# Residue Swaps in a Nanobody Against a PerC Family Transcriptional Regulator

The target was a PerC family transcriptional regulator from Pectobacteriaceae, and the binder was a 118-residue nanobody. Residues are numbered sequentially along each chain as shown.

Target sequence: MIIDEIKLAETLEKKHLWRRAARQWLVVFDQLVDAESRHRAAMRRQICLRRSTSQSVCYSGLNEHHLHAEGWHQ

Starting nanobody, the first reference: EVQLVESGGGLVQAGGSLRLSCAASGSTRGRIETRWYRQAPGKQRELVASISSGGSTDYVDSVKGRFTISRDNAENTLYLQMNSLKPEDTAVYYCWDFYFGDYANEYWGQGTQVTVSS

The two are predicted to dock like this:
């Protein structure tokens, strides 16, 4: 049911389970029919994917602010 | 922000009819589904009827053929037409909305009492 899938996706975000949340937003996207809602789900997925990468970076990069100027961080 | 206000409840004899209304204030952008719930004294709140943004409806078995959910999008109002009322339909009826905007939100009305006398 679409409501349960949306709620699950937001719950996974709140738990910082970003990769699982991104997969769940794809499930939501596939069930939505209107373009605006599908776009929002796609953007939520992209945000989760970026946060998954930043979560790894934030743990290893406590000095993130001075690395900002270099523009290279994986 | 969405606010829901129910109206149309009251006292009715068994076999009678009532039409409940639920007026939504604010934007309906992002609305996914709207529902009527009811809660009888001493019982858990139960789903009665639902309508999706695409117009698909569903009902609990005990009200099928007697209750009709509908929506007037121009007036942002949800209706529940209740026919052939029975004493077992006595409850507080609540409307509920679910929105998917910047984040998911659900909203409850305050409830309206329906009492069906035998």
């Amino acid at each position: 049911m679409i409501i349960d899938e949306i709620k699950l996706a937001e719950t996974l975000e709140k738990k910082h389970l970003w990769r699982r949340a991104a997969r769940q937003w794809l499930v939501v996207f596939d069930q939505l029919v209107d373009a605006e809602s599908r776009h929002r789900a796609a953007m939520r997925r992209q945000i989760c994917l970026r946060r998954s990468t930043s979560q790894s970076v934030c743990y290893s990069g406590l000095n993130e602010h001075h690395l900002h100027a270099e523009g290279w961080h994986q | 922000e969405v606010q829901l206000v129910e109206s149309g409840g009251g006292l009715v004899q068994a076999g009678g009819s009532l039409r409940l209304s639920c007026a939504a204030s604010g934007s309906t952008r992002g609305r996914i589904e709207t529902r009527w719930y009811r809660q009888a004294p001493g019982k858990q709140r139960e789903l009665v009827a639902s309508i999706s943004s695409g117009g698909s409806t569903d009902y609990v078995d005990s009200v099928k053929g007697r209750f009709t959910i509908s929506r007037d999008n121009a007036e942002n109002t949800l209706y529940l037409q209740m026919n052939s009322l029975k004493p077992e339909d006595t409850a507080v009826y609540y409307c509920w909305d679910f929105y998917f905007g910047d984040y998911a939100n659900e909203y409850w009305g305050q409830g309206t009492q329906v009492t069906v006398s035998s």

All structures and outcomes described here were computed by modelling the complexes and judging their interfaces; none was measured.

## 1. Phe98Tyr and Glu106Tyr

This variant changed two CDR3 residues of the starting nanobody, Phe98Tyr and Glu106Tyr. Together the swaps were predicted to impair binding, so the reference stayed as it was. In the reference, Phe98 packed against the target's Ile3, Ile6 and Lys7, while Glu106 formed a salt bridge with the target's Lys7. Tyr98 kept only the Ile3 contact, and Tyr106 made no lasting contact with the target. A likely reason is the loss of charge pairing at Lys7, since tyrosine is neutral where glutamate is negative. The two swaps were not separated, so the share of each is unknown.

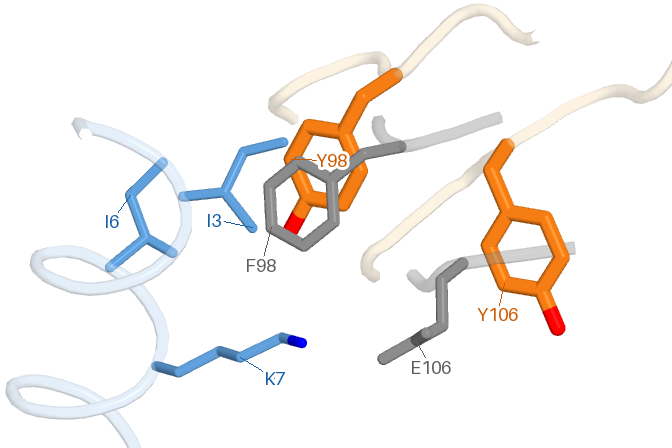
Close-up of Phe98Tyr and Glu106Tyr, with the old side chains in gray, the new ones in orange and the target's Ile3, Ile6 and Lys7 in blue. Dashes in these pictures mark polar contacts in a single prediction; the discussion ignores those that don't recur across predictions.

## 2. Phe100Leu and Gly101Leu

Here two neighbors in CDR3 were replaced, Phe100Leu and Gly101Leu. The pair was predicted to impair binding relative to the reference, still the starting nanobody. Phe100 had been the broadest contact in the loop, packing against the target's Ile6, Trp25, Leu32, Ser37, Arg40 and Ala41, with a backbone hydrogen bond to Arg40. Leu100 held on to Ile6 and Trp25 only. The backbone of Gly101 had also hydrogen-bonded to Arg40; Leu101 packed against that arginine instead. The shorter Leu100 side chain may simply have covered less of the target, but the loss could equally have come from position 101.

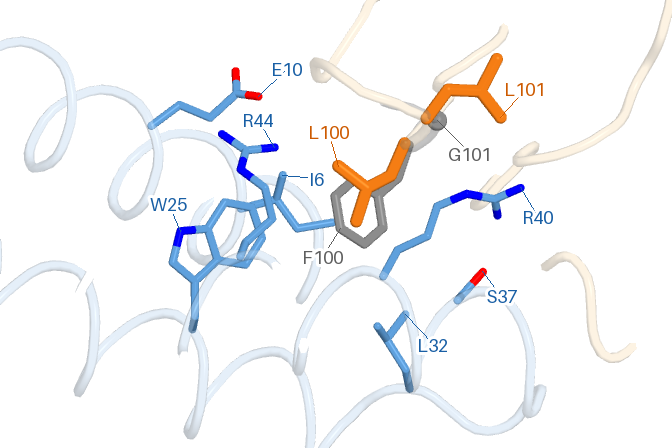
Close-up of Phe100Leu and Gly101Leu, with the target's Ile6, Glu10, Trp25, Leu32, Ser37, Arg40 and Arg44.

## 3. Phe100Leu and Ala104Ser

Phe100Leu appeared again, this time beside Ala104Ser, also in CDR3. This combination was predicted to improve binding, and both swaps were carried forward into a new reference. Leu100 packed against the target's Ile6, Trp25 and Arg40 and kept the backbone hydrogen bond to Arg40. At position 104, the backbone hydrogen bond to the target's Glu10 remained, and the new serine side chain added a second one. That extra polar contact is a plausible source of the gain, because alanine has no side-chain group able to make it. Elsewhere, Ile32 in CDR1 packed against the target's Ile2 and Ile6, and Ser53 in CDR2 hydrogen-bonded to the target's Asp34.

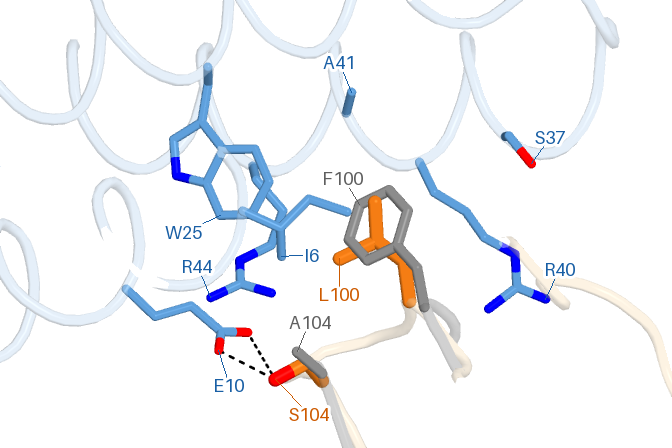
Close-up of Phe100Leu and Ala104Ser, with the target's Ile6, Glu10, Trp25, Ser37, Arg40, Ala41 and Arg44.

## 4. Gly101Pro and Tyr103Pro

Two prolines entered CDR3 in this variant, Gly101Pro and Tyr103Pro. Binding was predicted to be greatly impaired, and the reference was kept. In that reference, the backbone of Gly101 hydrogen-bonded to the target's Arg44, and Tyr103 lay lightly against the target's Glu10 and Arg44. Neither proline could be placed with confidence in the model. Proline is rigid and restricts the shapes a loop can adopt, which may have disturbed this part of CDR3. The damage cannot be assigned to one position.

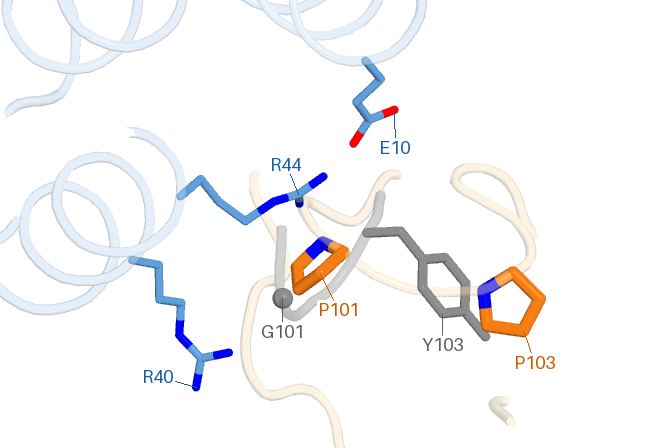
Close-up of Gly101Pro and Tyr103Pro, with the target's Glu10, Arg40 and Arg44.

## 5. Ser53Gly and Gly101Ser

This variant joined a CDR2 swap, Ser53Gly, to a CDR3 swap, Gly101Ser. It was predicted to impair binding, leaving the reference unchanged. Ser53 had hydrogen-bonded to the target's Asp34, a contact that Gly53, with no side chain to offer, could not replace. Ser101 lost the backbone hydrogen bond to the target's Arg44 and only grazed Arg40, while the neighboring Leu100 stopped packing against Arg40. The lost polar contacts may explain the result, though not which swap mattered more.

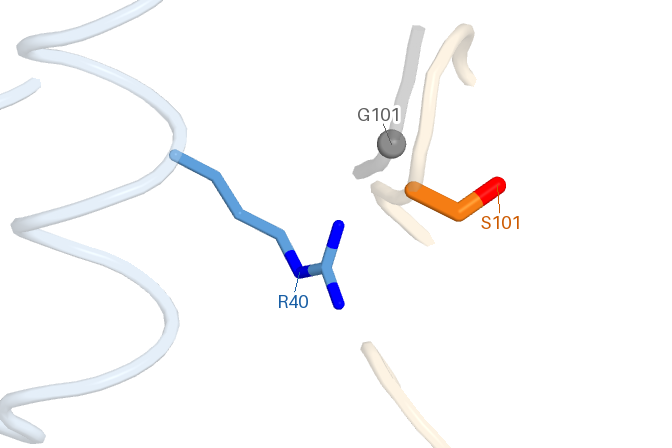
Close-up of Gly101Ser, with the target's Arg40.

## 6. Ser53Ala and Gly101Ser

The same Gly101Ser was next paired with Ser53Ala. Once more the reference was predicted to bind better, and the variant was dropped. Ala53 stayed near the target's Asp34 but could not hydrogen-bond to it through its methyl side chain. Ser101 again lacked the backbone bond to the target's Arg44, and Leu100 again lost Arg40. Phe98 regained packing against the target's Lys7, which evidently did not make up the difference. As before, the loss of polar contacts is a reasonable but unproven explanation.

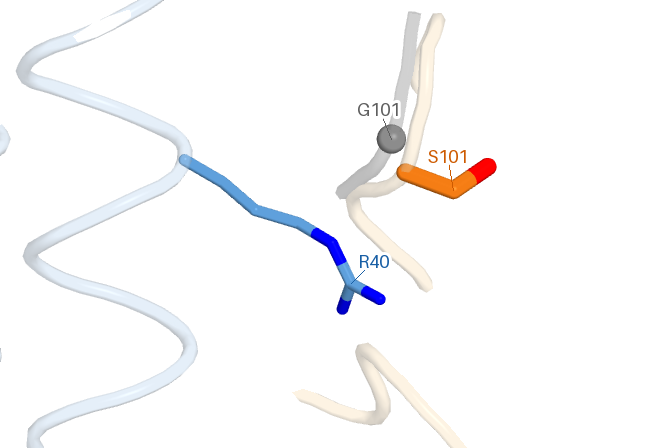
Close-up of Gly101Ser, here from the variant that also carried Ser53Ala, with the target's Arg40.

## 7. Arg29Leu

A single CDR1 swap, Arg29Leu, was tried on the reference. It was predicted to improve binding and was carried forward. Arg29 had formed a salt bridge with the target's Glu36, but it also sat close to the target's Arg40, which has the same charge. Leu29 touched nothing on the target. In the new model, however, the binder's Arg31 formed a salt bridge with the target's Asp34, and the binder's Asp102 formed one with Arg40. Removing a positive charge near Arg40 may have helped. The gain came even though Ser53 lost its hydrogen bond to Asp34 and Ile32 its packing on Ile2 and Ile6.

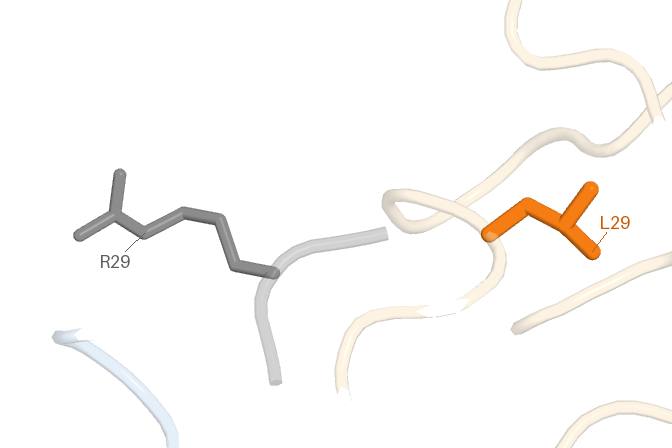
Close-up of Arg29Leu, with the old binder laid onto the new pose and no target residue close enough to be drawn.

## 8. Tyr99Ile and Gly101Leu

Two CDR3 swaps came together here, Tyr99Ile and Gly101Leu. Predicted binding was essentially unchanged, so the reference stood. Tyr99 had made only slight contact with the target's Arg40, and Ile99 made none that lasted. Position 101 brushed Arg40 both before and after. With so little contact at either site to gain or lose, a neutral result is unsurprising, although opposing effects could also have cancelled.

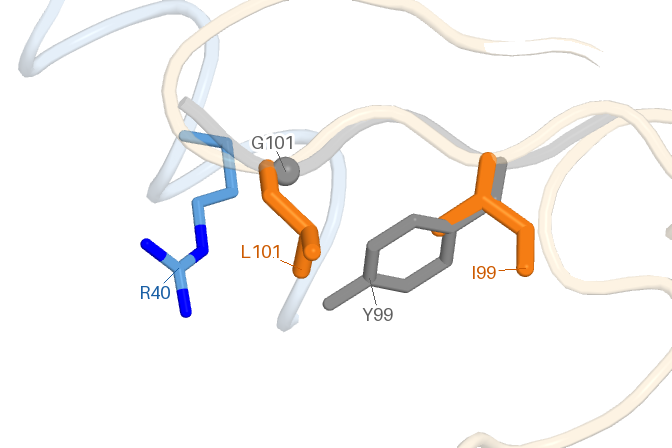
Close-up of Tyr99Ile and Gly101Leu, with the target's Arg40.

## 9. Ser104Asn

Ser104Asn altered only the CDR3 serine introduced earlier. The swap was predicted to impair binding and was not kept. Ser104 had made two hydrogen bonds to the target's Glu10, one from its backbone and one from its side chain; Asn104 made neither. Partial substitutes appeared nearby: Asn105 hydrogen-bonded to Glu10, and Tyr99 hydrogen-bonded to the target's Glu36 and packed against Arg40. Asparagine is polar too, so polarity alone was not enough; its larger side chain may have suited the site less well.

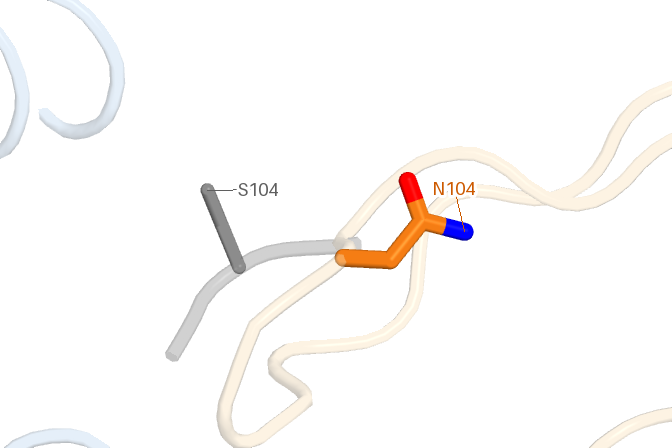
Close-up of Ser104Asn, with the old binder laid onto the new pose and no target residue close enough to be drawn.

## 10. Thr34Arg and Ser104Ala

This variant paired Thr34Arg in CDR1 with Ser104Ala, which restored the starting residue at 104. Binding was predicted to be much impaired. Neither Thr34 nor Arg34 touched the target steadily. Ala104 kept the backbone hydrogen bond to the target's Glu10 but lost the side-chain one. Arg31 also lost its salt bridge with the target's Asp34, and Leu100 its packing on Arg40. The missing salt bridge may account for part of the large drop, but the two swaps cannot be told apart. The reference remained in place.

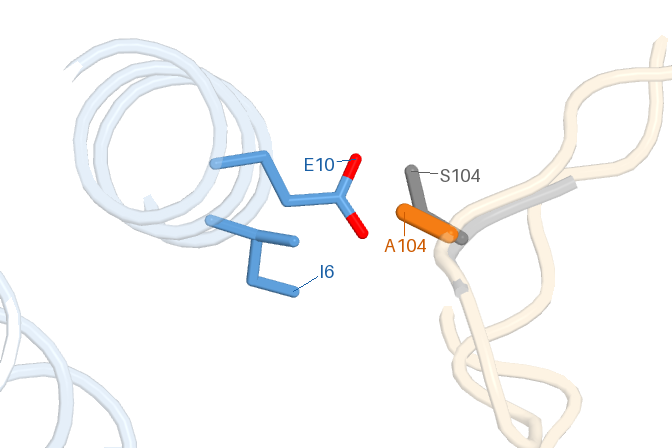
Close-up of Ser104Ala, with the target's Ile6 and Glu10.

## 11. Gly101Leu

Gly101Leu was then tested alone, and by itself it was predicted to impair binding. Leu101 packed against the target's Arg40, where Gly101 had made only slight contact, and Leu100 gained packing on Ala41. Against this, the binder's Asp102 lost its salt bridge with Arg40. Exchanging a charge pair for greasy contact with an arginine may have been a poor trade. Since the same swap beside Tyr99Ile had been neutral, Tyr99Ile may have offset its cost. The reference did not change.

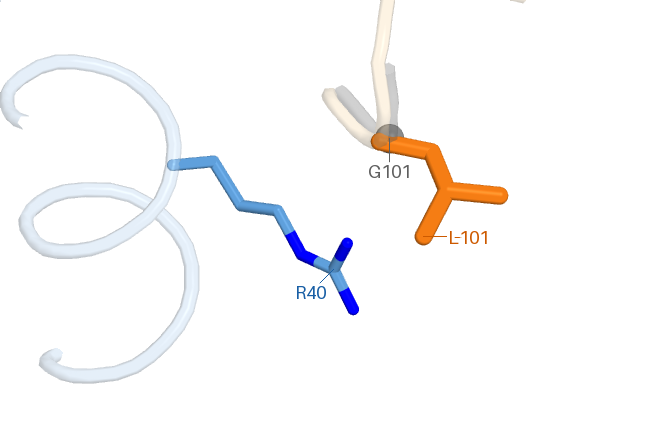
Close-up of Gly101Leu, with the target's Arg40.

## 12. Arg31Val and Ile32Val

Two adjacent CDR1 residues became valine, Arg31Val and Ile32Val. The variant was predicted to bind far less well than the reference, which was retained. Arg31 had packed against the target's Asp34 and Glu36 and formed a salt bridge with Asp34. Val31 still touched Asp34, along with Ser37, but valine has no charge with which to pair. Val32 packed against the target's Ile2 and Ile6, whereas Ile32 had packed against Leu32 and Ser37. The lost salt bridge is the likelier cause, though the swaps were not separated.

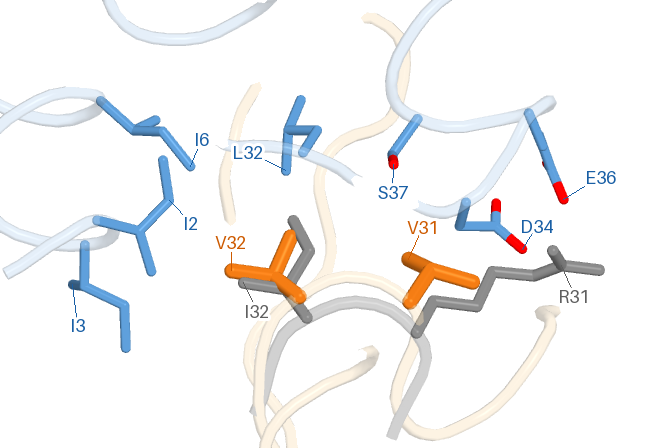
Close-up of Arg31Val and Ile32Val, with the target's Ile2, Ile3, Ile6, Leu32, Asp34, Glu36 and Ser37.

## 13. Ser104Tyr

Position 104 changed again, alone, with Ser104Tyr. This too was predicted to impair binding, and the serine stayed. Both hydrogen bonds to the target's Glu10 disappeared, and Tyr104 found no steady contact in their place. Tyrosine also carries a hydroxyl group, so its much greater size is the more probable problem.

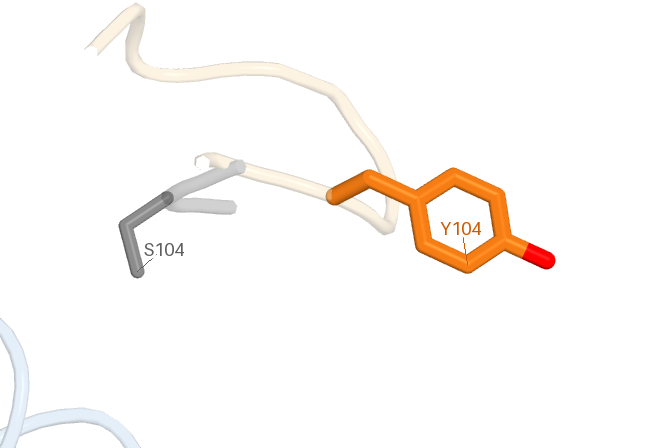
Close-up of Ser104Tyr, with the old binder laid onto the new pose and no target residue close enough to be drawn.

## 14. Phe98Trp

Phe98Trp enlarged an aromatic side chain in CDR3. It was predicted to impair binding severely, and the reference was kept. Phe98 had packed against the target's Ile3 and Ile6, but Trp98 could not be modelled in a trustworthy position. Its extra bulk may not have fitted there.

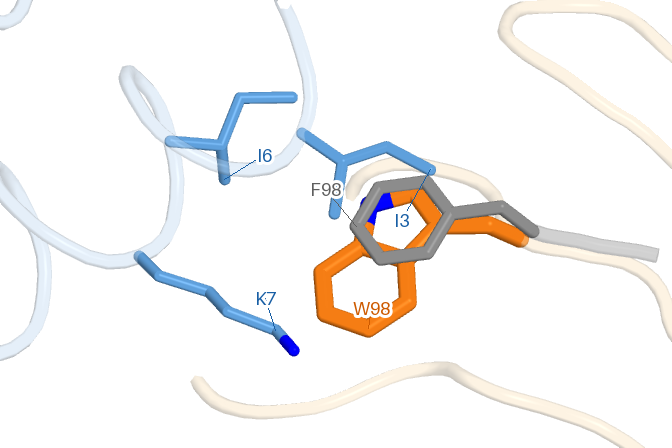
Close-up of Phe98Trp, with the target's Ile3, Ile6 and Lys7.

## 15. Ile32Glu and Gly101Ser

Ile32Glu in CDR1 was combined with Gly101Ser in CDR3. A large loss of binding was predicted, and neither swap was kept. Ile32 had packed against the target's Leu32 and Ser37. Glu32 still packed against Leu32, and its side chain hydrogen-bonded to the backbone of the target's Val33 and Asp34. Yet Ser104 lost both hydrogen bonds to Glu10, and the binder's Glu33 lost its packing on Ile3. A charged side chain is a poor match for a greasy surface, which may have outweighed the new bonds; Gly101Ser may have contributed.

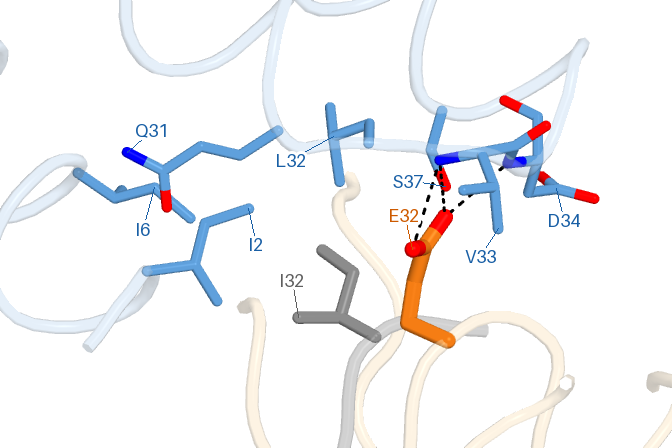
Close-up of Ile32Glu, with the target's Ile2, Ile6, Gln31, Leu32, Val33, Asp34 and Ser37.

## 16. Phe98Ile and Tyr99Ile

Two neighboring CDR3 aromatics became isoleucine, Phe98Ile and Tyr99Ile. The pair was predicted to improve binding, and both swaps entered the reference. Ile98 packed against the target's Ile3 but no longer Ile6, and Ile99 gave up only the slight contact Tyr99 had made with Arg40. Meanwhile Ile32 packed against Ile2 and Ile6, and Leu100 gained Ala41. Smaller, greasy side chains may have let the neighboring residues settle more closely, but the individual contributions are unknown.

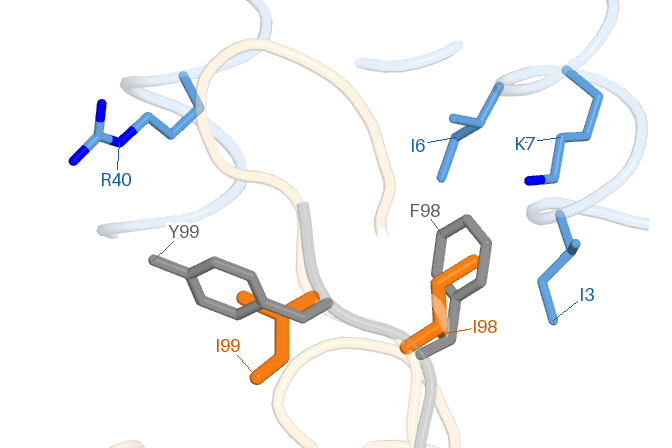
Close-up of Phe98Ile and Tyr99Ile, with the target's Ile3, Ile6, Lys7 and Arg40.

## The final design

The best design overall was this last reference, which carried Arg29Leu, Phe98Ile, Tyr99Ile, Phe100Leu and Ala104Ser. Its predicted binding was far better than that of the starting nanobody, and its interface was modelled with confidence.

Final nanobody: EVQLVESGGGLVQAGGSLRLSCAASGSTLGRIETRWYRQAPGKQRELVASISSGGSTDYVDSVKGRFTISRDNAENTLYLQMNSLKPEDTAVYYCWDIILGDYSNEYWGQGTQVTVSS

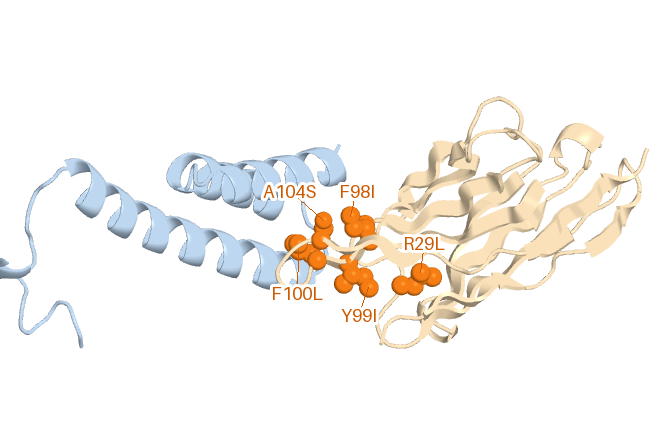
The whole final complex, with the target in pale blue, the binder in pale orange and the side chains that differ from the start as orange spheres.

## What this target wants from a binder

The predictions favored greasy side chains of moderate size against the target's isoleucine-rich helix. Ile32 and Ile98 served there, beside Trp96 and Glu33, which both packed on Ile3 and were never varied. Tryptophan at 98 was strongly disfavored. Leucine at 100 worked alongside Ser104, packing on Trp25, Arg40 and Ala41.

Charges counted where they met their opposites: Arg31 with the target's Asp34, Asp102 with Arg40, and Glu106 with Lys7. Arg29, close to Arg40, was better replaced by leucine. The evidence for Arg31 and Glu106 comes only from paired swaps.

Position 104 favored serine, small and able to hydrogen-bond to Glu10; asparagine and tyrosine each did worse alone, and alanine did worse beside Thr34Arg. Glycine was the safest choice at 101: leucine alone impaired predicted binding, and serine and proline appeared only in combinations that lost. Tyr103, which in the final model contacted Glu10, Glu13 and Arg44, is also best kept, though its only replacement came with a second proline.

The predictions therefore advise against bulk at 98 and 104, a negative charge at 32, and prolines in the middle of CDR3.